User: The target is a bacterial nucleotide modification associated domain-containing protein.

Target sequence: MLKRFVWKENDVYSIRLKQNLYIPAQLLAKPYAAFYAIGSTAEDFGDLPPGTIDLNGRKPLGTCMVLKDFFKTCAAVKLTDRFVPSMDAEIPELFISPDPLQWGRRGELGDDELLYNLVRIDPARGDQGILGNPIVKRHVSRDDRALWDRYEWTGHNTGYELIRRLILSFEEGRWIDPAKEKARTGSDPYPLRTIEELRAAGVPSY

Starting minibinder: MERDQREELQQLDREFRELKRLMRKHKGGDGPEEIEDLQDDFKDKLEDFMARYGHDSIAARFLYSEFMFAKEDFEDKHD

Folding the sequences together gives this model.
């Protein structure tokens, strides 16, 4: 846990995924963060060769919207001297979002009845909420796997759900979102479904 | 979704909308403690709902995301 956290663009933090596994996260324009597939057994990356690691030119493992809460609870240390932040990091501008007409009635609908749109979020204006983000494409098909894989969805990531997402993504070498896959297909095919399973894998209590 | 679960989620949504209105109207000269108490109460209710009906509710997941983001925005304005 960090004793103090202020969101500052281009700061890089060590994220504790589980015992003996840390990855870097670079803060972008709030609330975006990019996570990199660079693993260390030590929170300060001291198990890796000395010197700086340049994030420019590297493709992140993934980029998403992240709550400040995540860094307060899951970040270990700031990596000021170990990383050169990327100046080329892309911030997504298109997202999958629940349909706003249904959103006002979400208690009346099952998860399999929800419809989703592709929306635009201008990074300079920020997320205007499910009711406020402009729609680019209405009612995207759950069968359009390429579209769902290409775009993030609008929710802000934190907690054990994001830790699980990051562990799975790091180990598979691709950007995985179990909850988004469940929204699309009705099924979550990935392990570590419970807090107990995460702790057995070495994820600390928060 | 069961009828009781749907009605409870609708009630949580109404409470969130009122809480969001209060957060927007808060004067800078007053201490934020009353609003923070309301935020904590709402967070407890929403987390209890998610524990009882599972973290599998997509609607609850997005409501939680919207609430936490609004709470963090309120905190930033009063720090």
């Amino acid at each position: 846990m960090l004793k103090r956290f202020v969101w500052k663009e281009n700061d890089v933090y060590s994220i504790r995924l589980k015992q003996n596994l840390y990855i870097p996260a670079q803060l972008l324009a709030k609330p975006y963060a990019a996570f990199y597939a660079i693993g260390s057994t030590a929170e300060d990356f001291g198990d890796l060769p000395p010197g700086t690691i340049d994030l420019n030119g590297r493709k992140p493992l993934g980029t998403c919207m992240v709550l400040k809460d995540f860094f307060k609870t899951c970040a270990a240390v700031k990596l000021t001297d170990r990383f050169v932040p990327s100046m080329d990091a892309e911030i997504p501008e298109l997202f999958i979002s629940p349909d706003p007409l249904q959103w006002g009635r979400r208690g009346e609908l099952g998860d399999d009845e929800l419809l989703y749109n592709l929306v635009r979020i201008d990074p300079a204006r920020g997320d205007q909420g499910i009711l406020g983000n402009p729609i680019v494409k209405r009612h995207v098909s759950r069968d359009d796997r390429a579209l769902w894989d290409r775009y993030e969805w609008t929710g802000h990531n934190t907690g054990y759900e994001l830790i699980r997402r990051l562990i799975l993504s790091f180990e598979e070498g691709r950007w995985i979102d179990p909850a988004k896959e469940k929204a699309r297909t009705g099924s979550d095919p990935y392990p570590l479904r419970t807090i107990e399973e995460l702790r057995a894998a070495g994820v600390p209590s928060y | 979704m069961e009828r009781d679960q749907r009605e409870e989620l609708q009630q949580l949504d109404r409470e969130f909308r009122e809480l969001k209105r209060l957060m927007r109207k808060h004067k800078g000269g007053d201490g934020p403690e009353e609003i923070e108490d309301l935020q904590d109460d709402f967070k407890d209710k929403l987390e209890d709902f998610m524990a009882r009906y599972g973290h599998d509710s997509i609607a609850a997941r997005f409501l939680y995301s919207e609430f936490m983001f609004a709470k963090e925005d309120f905190e930033d304005k009063h720090d």

Model: Every structure and effect described here comes from a prediction model, with no binding measurements behind it.

User: What does R17D/A60W do?

Model: The modelled interaction gets stronger, and this variant becomes the parent sequence. Arg17, in the binder's first helix, sat near the like charge of the target's Arg106. Asp17 makes no steady contact but plausibly removes that repulsion. In the third helix, Trp60 reaches the target's Glu161, where alanine had no stable contact. The binder's His55 also gains a hydrogen bond to Glu161, while its Arg61 loses a salt bridge there. Either change could account for the gain.

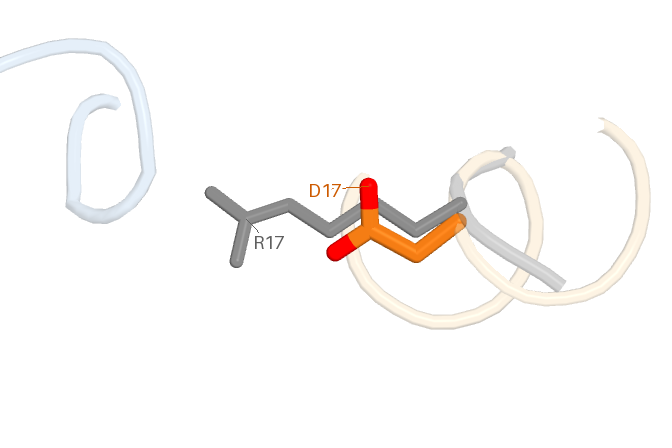
R17D with the old binder laid onto the new pose, old side chain gray and new orange; target residues, blue in these close-ups, are too distant to appear. Dashes in these pictures mark polar contacts in a single prediction; some don't hold up in repeat predictions, and the text doesn't count them.

User: How does D13L/F69H compare with that parent?

Model: It weakens the modelled interaction, so the parent stays. Leu13 still lies against the target's Arg106 but cannot form the salt bridge that aspartate did. His69 keeps phenylalanine's contacts with the target's Leu67 and His156 and adds a hydrogen bond to the latter. Elsewhere, the binder's Glu66 loses its hydrogen bond to the target's Trp103. The lost polar contacts may outweigh the new one.

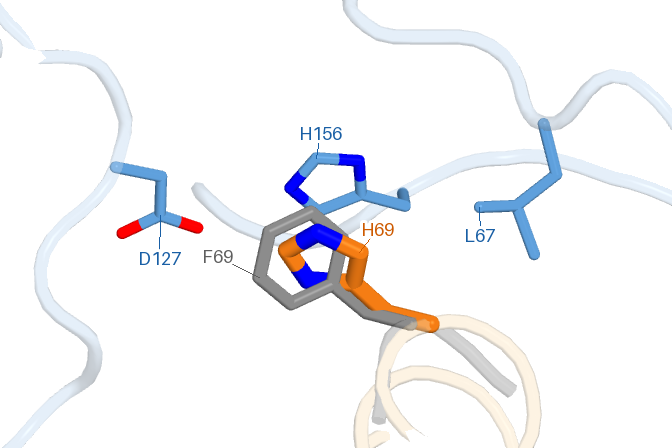
F69H with the target's Leu67, Asp127 and His156.

User: What about S57N, in the loop before the third helix?

Model: The modelled interaction is weaker, and Ser57 is retained. Both side chains only graze the target's Asp111, so the local contacts don't explain it. The binder's nearby His55 does lose its contact with the target's Tyr160 and its backbone hydrogen bond to Arg193, suggesting that asparagine disturbs the loop.

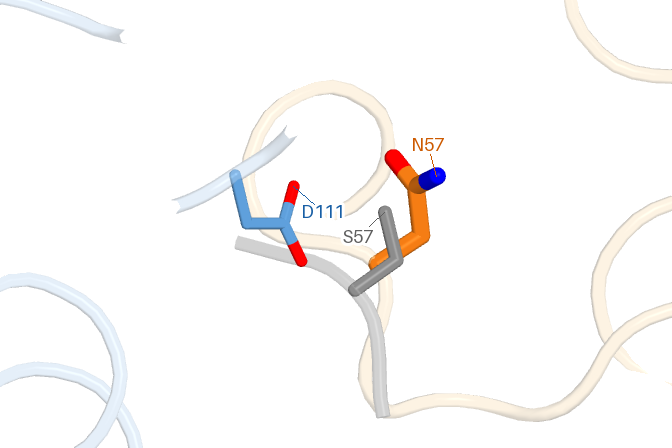
S57N with the target's Asp111.

User: And Y64L?

Model: The modelled interaction becomes much weaker, and the change is dropped. Tyr64, in the third helix, only brushes the target's Thr158, and leucine makes no steady contact. That seems too little to explain so large an effect. However, the binder's Trp60 also leaves the target's Glu161, and its Asp56 loses a salt bridge to the target's Lys182, so the tyrosine ring may help position its neighbours.

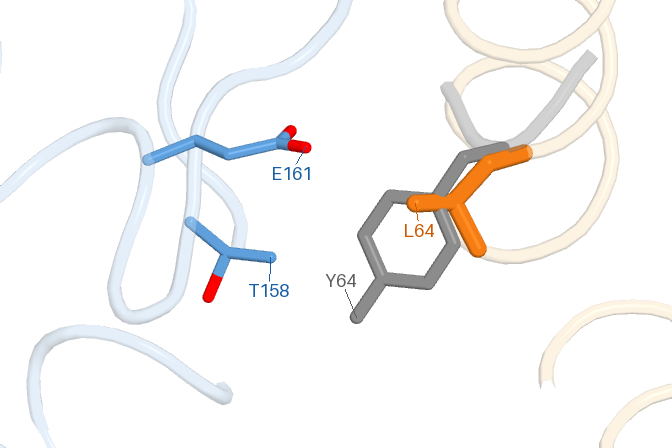
Y64L with the target's Thr158 and Glu161.

User: What happens with E66M?

Model: This variant has a weaker modelled interaction and is set aside. Glu66, in the third helix, hydrogen-bonds to the target's Trp103, whereas methionine simply rests against it. A carboxylate is a good partner for the indole NH, and nonpolar contact apparently does not make up for it.

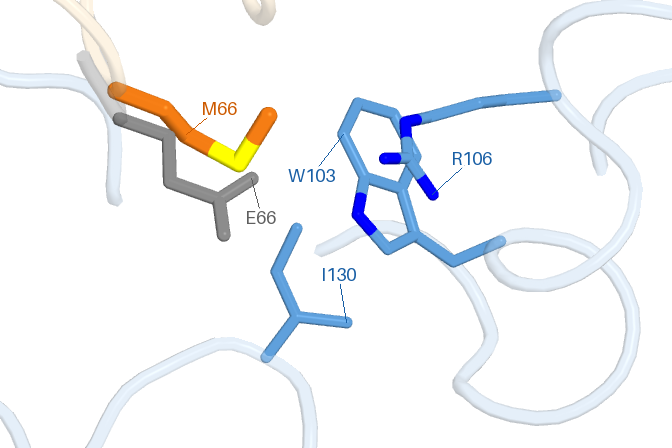
E66M with the target's Trp103, Arg106 and Ile130.

User: How does Q10N/H55Y/I58F/E72D fare?

Model: The modelled interaction weakens sharply, and none of these is kept. The shorter Asn10 loses glutamine's hydrogen bond to the backbone of the target's Gly107. Tyr55 reaches the target's Thr194 and Leu198 but gives up histidine's hydrogen bonds to Glu161 and Arg193. Phe58 settles among the target's Trp103, Leu114, Tyr116 and Trp153, losing the backbone hydrogen bond to Asp111. Asp72 no longer bonds to the backbone of the target's Lys68 and Asp69. Every changed site loses hydrogen bonding, so none can be singled out.

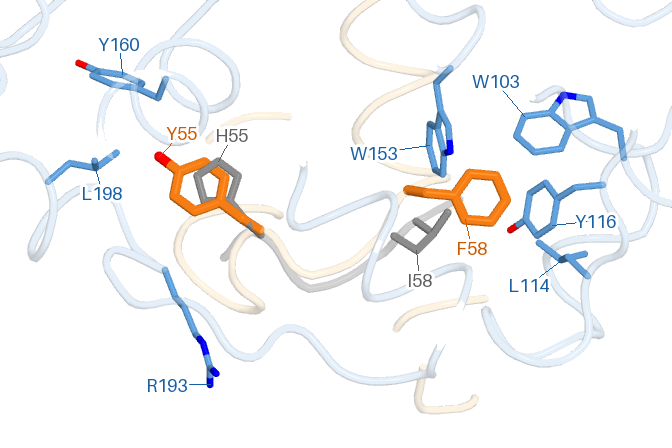
H55Y and I58F with the target's Trp103, Leu114, Tyr116, Trp153, Tyr160, Arg193 and Leu198.

User: What does R61D do?

Model: It makes the modelled interaction weaker, so Arg61 stays. In the parent, this third-helix arginine lies against the target's Trp153 and hydrogen-bonds to Asn157. Aspartate does neither and puts a negative charge near the target's Glu161. Lost reach and charge repulsion probably both matter.

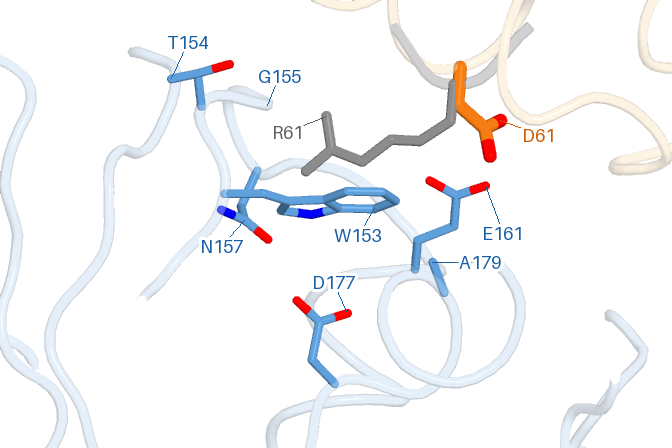
R61D with target residues including Trp153, Asn157, Glu161 and Asp177.

User: What about M50H/L63E/F69N/E72F?

Model: The modelled interaction comes out weaker, leaving the parent in place. His50, in the second helix, loses methionine's contact with the target's Ile195. Glu63 turns leucine's glancing contact with the target's Arg106 into a salt bridge. Asn69 hydrogen-bonds to the target's His156 but leaves Leu67, and Phe72 loses glutamate's bonds to the backbone of the target's Lys68 and Asp69. The whole binder also shifts, which makes individual effects hard to read.

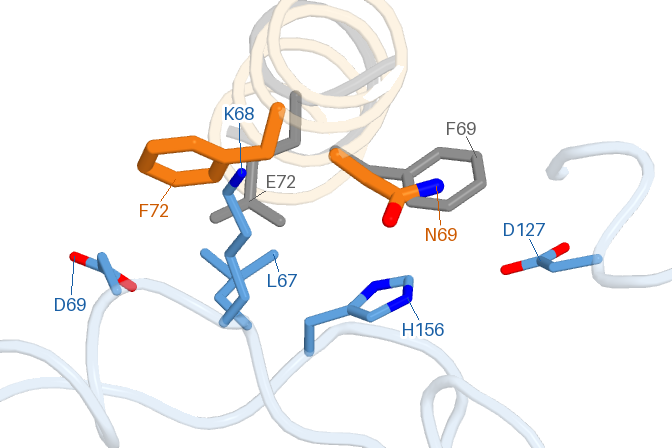
E72F and F69N with the target's Leu67, Lys68, Asp69, Asp127 and His156.

User: And R6K/E72V?

Model: The result is a far weaker modelled interaction, and the variant is discarded. In the first helix, Lys6 trades arginine's salt bridge with the target's Glu113 for a hydrogen bond to the Glu108 backbone. Val72 still touches the target's Lys68 but loses Leu67 and the hydrogen bonds to the target backbone. Valine has no polar group to replace the carboxylate and suits a helix less well, though the lysine may share responsibility.

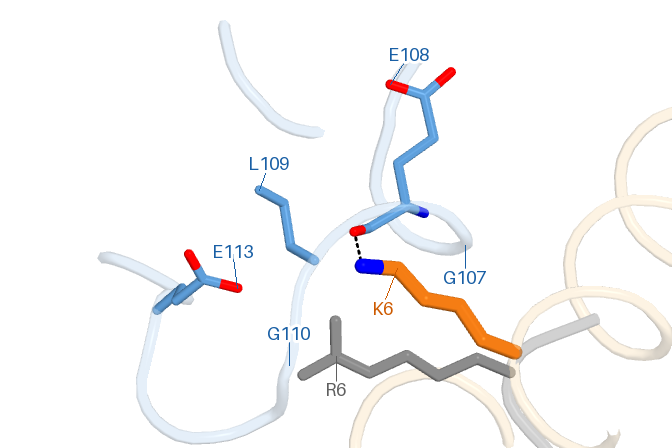
R6K with the target's Gly107, Glu108, Leu109, Gly110 and Glu113.

User: How does L9D/H55F turn out?

Model: The modelled interaction gets much weaker, so the parent is unchanged. Leu9 only skimmed the target's Gly107, while Asp9 forms a salt bridge with Arg106. Phe55 keeps the backbone hydrogen bond to the target's Arg193 and adds contacts with Thr194 and Leu198, but its ring cannot hydrogen-bond to Glu161. The binder's Gln10 and Ile58 also lose their hydrogen bonds to the target. These losses may outweigh the added contacts.

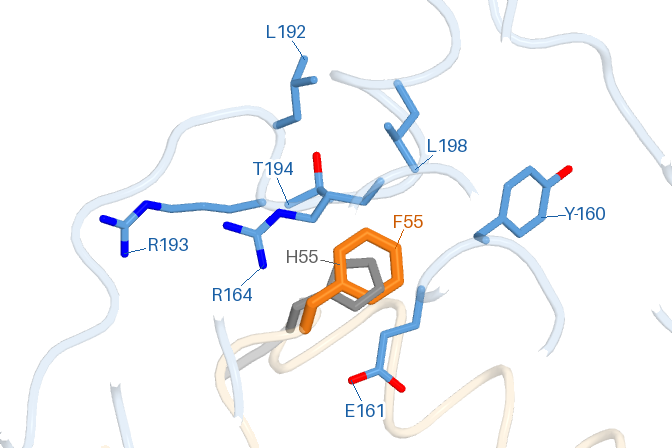
H55F with target residues including Tyr160, Glu161, Arg164, Arg193 and Leu198.

User: What does D56G/A59L/F62H/F69R give?

Model: A stronger modelled interaction, making this the new parent sequence. Gly56 gives up a salt bridge with the target's Lys182 but keeps its backbone hydrogen bond there. Leu59 extends alanine's contact with the target's Arg106 to Trp103 and bonds through its backbone to Asp111. His62 stays against the target's Pro98, Trp103 and Trp153 while adding a hydrogen bond to Tyr116. Arg69 keeps the contacts with the target's Leu67 and His156, and adds a hydrogen bond to His156 and a salt bridge to Asp127.

The binder's Asp17 also now pairs with the target's Arg106, and its Arg61 with Glu161. Adding polar partners while preserving packing probably helps, but the credit belongs to the set.

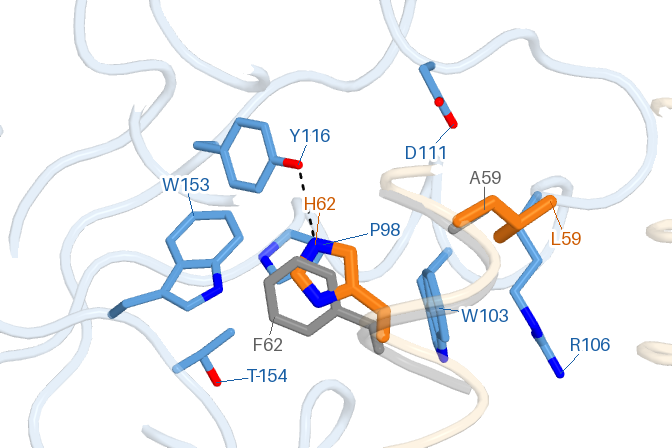
F62H and A59L with target residues including Pro98, Trp103, Arg106, Asp111, Tyr116 and Trp153.

User: From that parent, what does M50V/G56D/W60Y/R61K do?

Model: The modelled interaction weakens, and these changes are not carried forward. The smaller Val50 and Tyr60 lose contact with the target's Ile195 and Glu161, respectively. Restoring Asp56 leaves only a faint touch on the target's Lys182, without the backbone hydrogen bond. Lys61 still pairs with the target's Glu161 but lacks arginine's links to Asn157 and Asp177. Arginine's broad guanidinium group can serve several partners at once, which may be part of the difference.

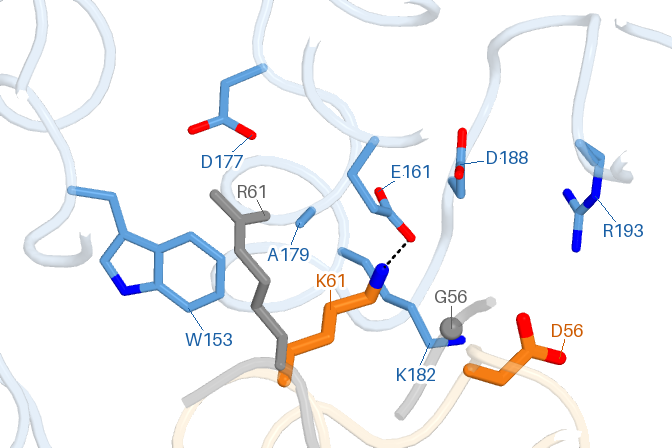
R61K and G56D with target residues including Glu161, Asp177, Ala179 and Lys182.

User: What about M1S?

Model: The modelled interaction is essentially unchanged, and the parent keeps Met1. This terminal residue only grazes the target's Asp111, and serine makes no steady contact, so there seems to be little at stake. The binder's Arg61 loses its salt bridge to the target's Glu161 without an evident cost.

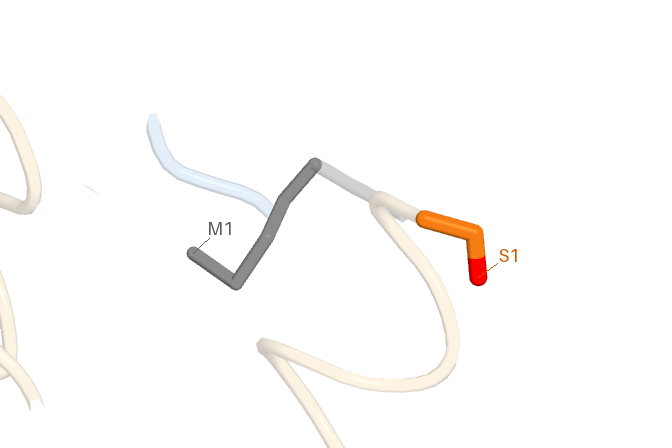
M1S with the old binder laid onto the new pose and no target residue near enough to draw.

User: How does D13L/L59M/R61E/D76S compare?

Model: It greatly weakens the modelled interaction and is not adopted. Leu13 loses the salt bridge to the target's Arg106, as does the binder's unchanged Asp17. Met59 spreads onto the target's Leu109, Gly110 and Leu114 but loses the backbone bond to Asp111. Glu61 replaces salt bridges to the target's Glu161 and Asp177 with a like charge beside Glu161, echoing R61D. Ser76, near the end of the third helix, gives up salt bridges to the target's Lys30 and Lys68. The combined loss of charge pairing is a likely cause.

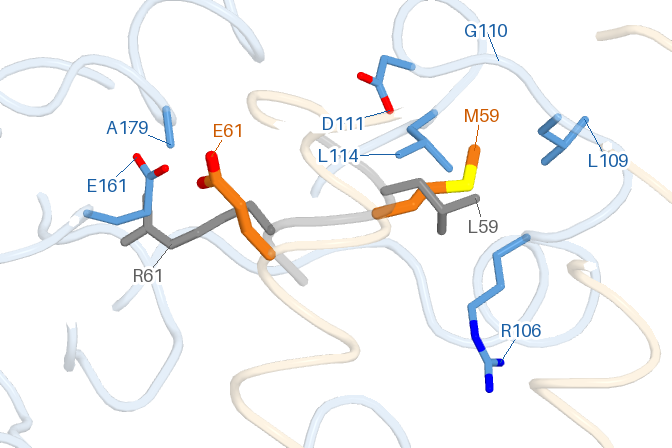
L59M and R61E with target residues including Arg106, Leu109, Asp111, Leu114 and Glu161.

User: And D13S?

Model: The modelled interaction strengthens, and this becomes the parent sequence. Ser13 still touches the target's Arg106 without aspartate's salt bridge, while the binder's Arg6 gains one with the target's Glu113. Asp17 on the binder already pairs with Arg106, so a second acid may be unnecessary, though the contacts don't fully explain the gain. The lost salt bridge at position 13 is therefore not a sufficient explanation for the Leu13 variants.

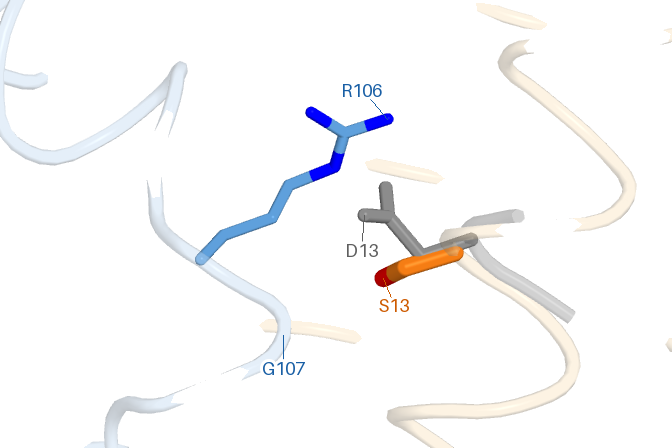
D13S with the target's Arg106 and Gly107.

User: What happens with R6Q/D17W/L59K/E66V?

Model: The modelled interaction is weaker, so the parent stands. Gln6 hydrogen-bonds to the backbone of the target's Gly107 and Leu109 but loses the Glu113 salt bridge. Trp17 gives up the pairing with the target's Arg106, and Val66 loses contact with its Ile130. Lys59 gains a salt bridge to the target's Asp111 and bonds to the nearby backbone, but leaves Leu114. Those new links apparently fail to offset the losses.

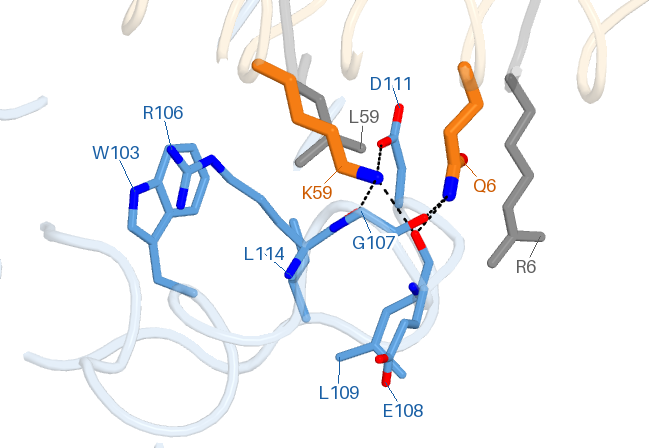
L59K and R6Q with target residues including Trp103, Arg106, Glu108, Leu109 and Asp111.

User: What does G56Q/S57H/H62I/L63I do?

Model: It leaves the modelled interaction about the same, and the parent is kept. Gln56 preserves the backbone hydrogen bond to the target's Lys182, while His57 and Ile63 remain as marginal as the residues they replace. Ile62 still meets the target's Pro98 and Trp103 but loses Trp153 and the Tyr116 hydrogen bond. That bond therefore looks dispensable, unless the other changes compensate.

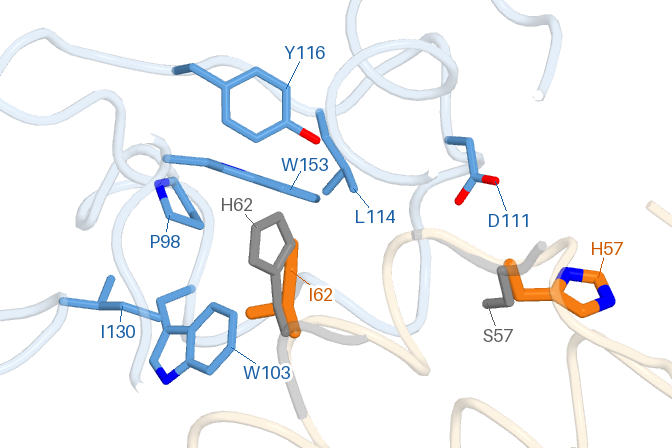
H62I and S57H with target residues including Pro98, Trp103, Asp111, Tyr116 and Trp153.

User: Which design is best overall, and what does this target want?

Model: The best carries R17D/A60W, D56G/A59L/F62H/F69R and D13S. Its modelled interaction is much stronger than that of the starting design, and the interface is predicted with confidence.

Final sequence: MERDQREELQQLSREFDELKRLMRKHKGGDGPEEIEDLQDDFKDKLEDFMARYGHGSILWRHLYSEFMRAKEDFEDKHD

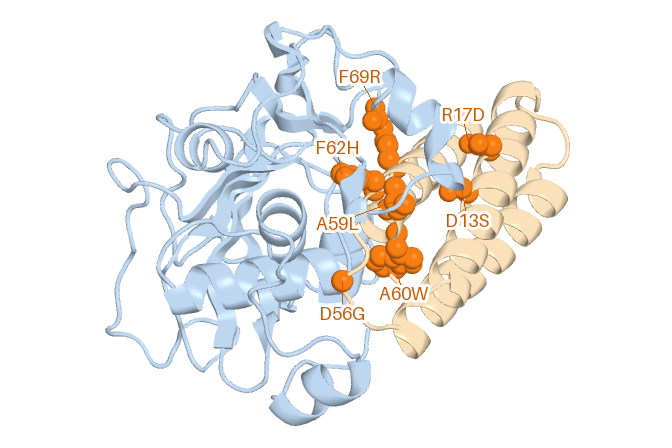
The final complex, with the target pale blue, the binder pale orange and side chains that differ from the start as orange spheres.

The predictions favor an interface carried by the binder's third helix and the loop before it. Single changes support Arg61 facing the target's Glu161 and Asp177, the aromatic Tyr64 by Thr158, the acidic Glu66 near Trp103 and Ile130, and a small Ser57. In the first helix, they favor serine over aspartate at 13, with Asp17 available to pair with the target's Arg106.

Evidence from combined changes is less direct. It favors hydrogen-bonding His55 by the target's Glu161, hydrophobic Ile58 and Leu59 by its Asp111, and bulky Trp60 against its Glu161. Position 62 needs to pack against the target's Pro98 and Trp103 and appears to accept several side chains. Arg6 and Arg69 suit the target's Glu113 and Asp127, while Glu72 and Asp76 suit the region around its Lys68.

The predictions argue against an acid at binder position 61, leucine at 64, and probably a positive charge at 17. Replacing His55 or Glu72 also looks risky, since every variant that does so has a weaker modelled interaction, although neither is changed alone.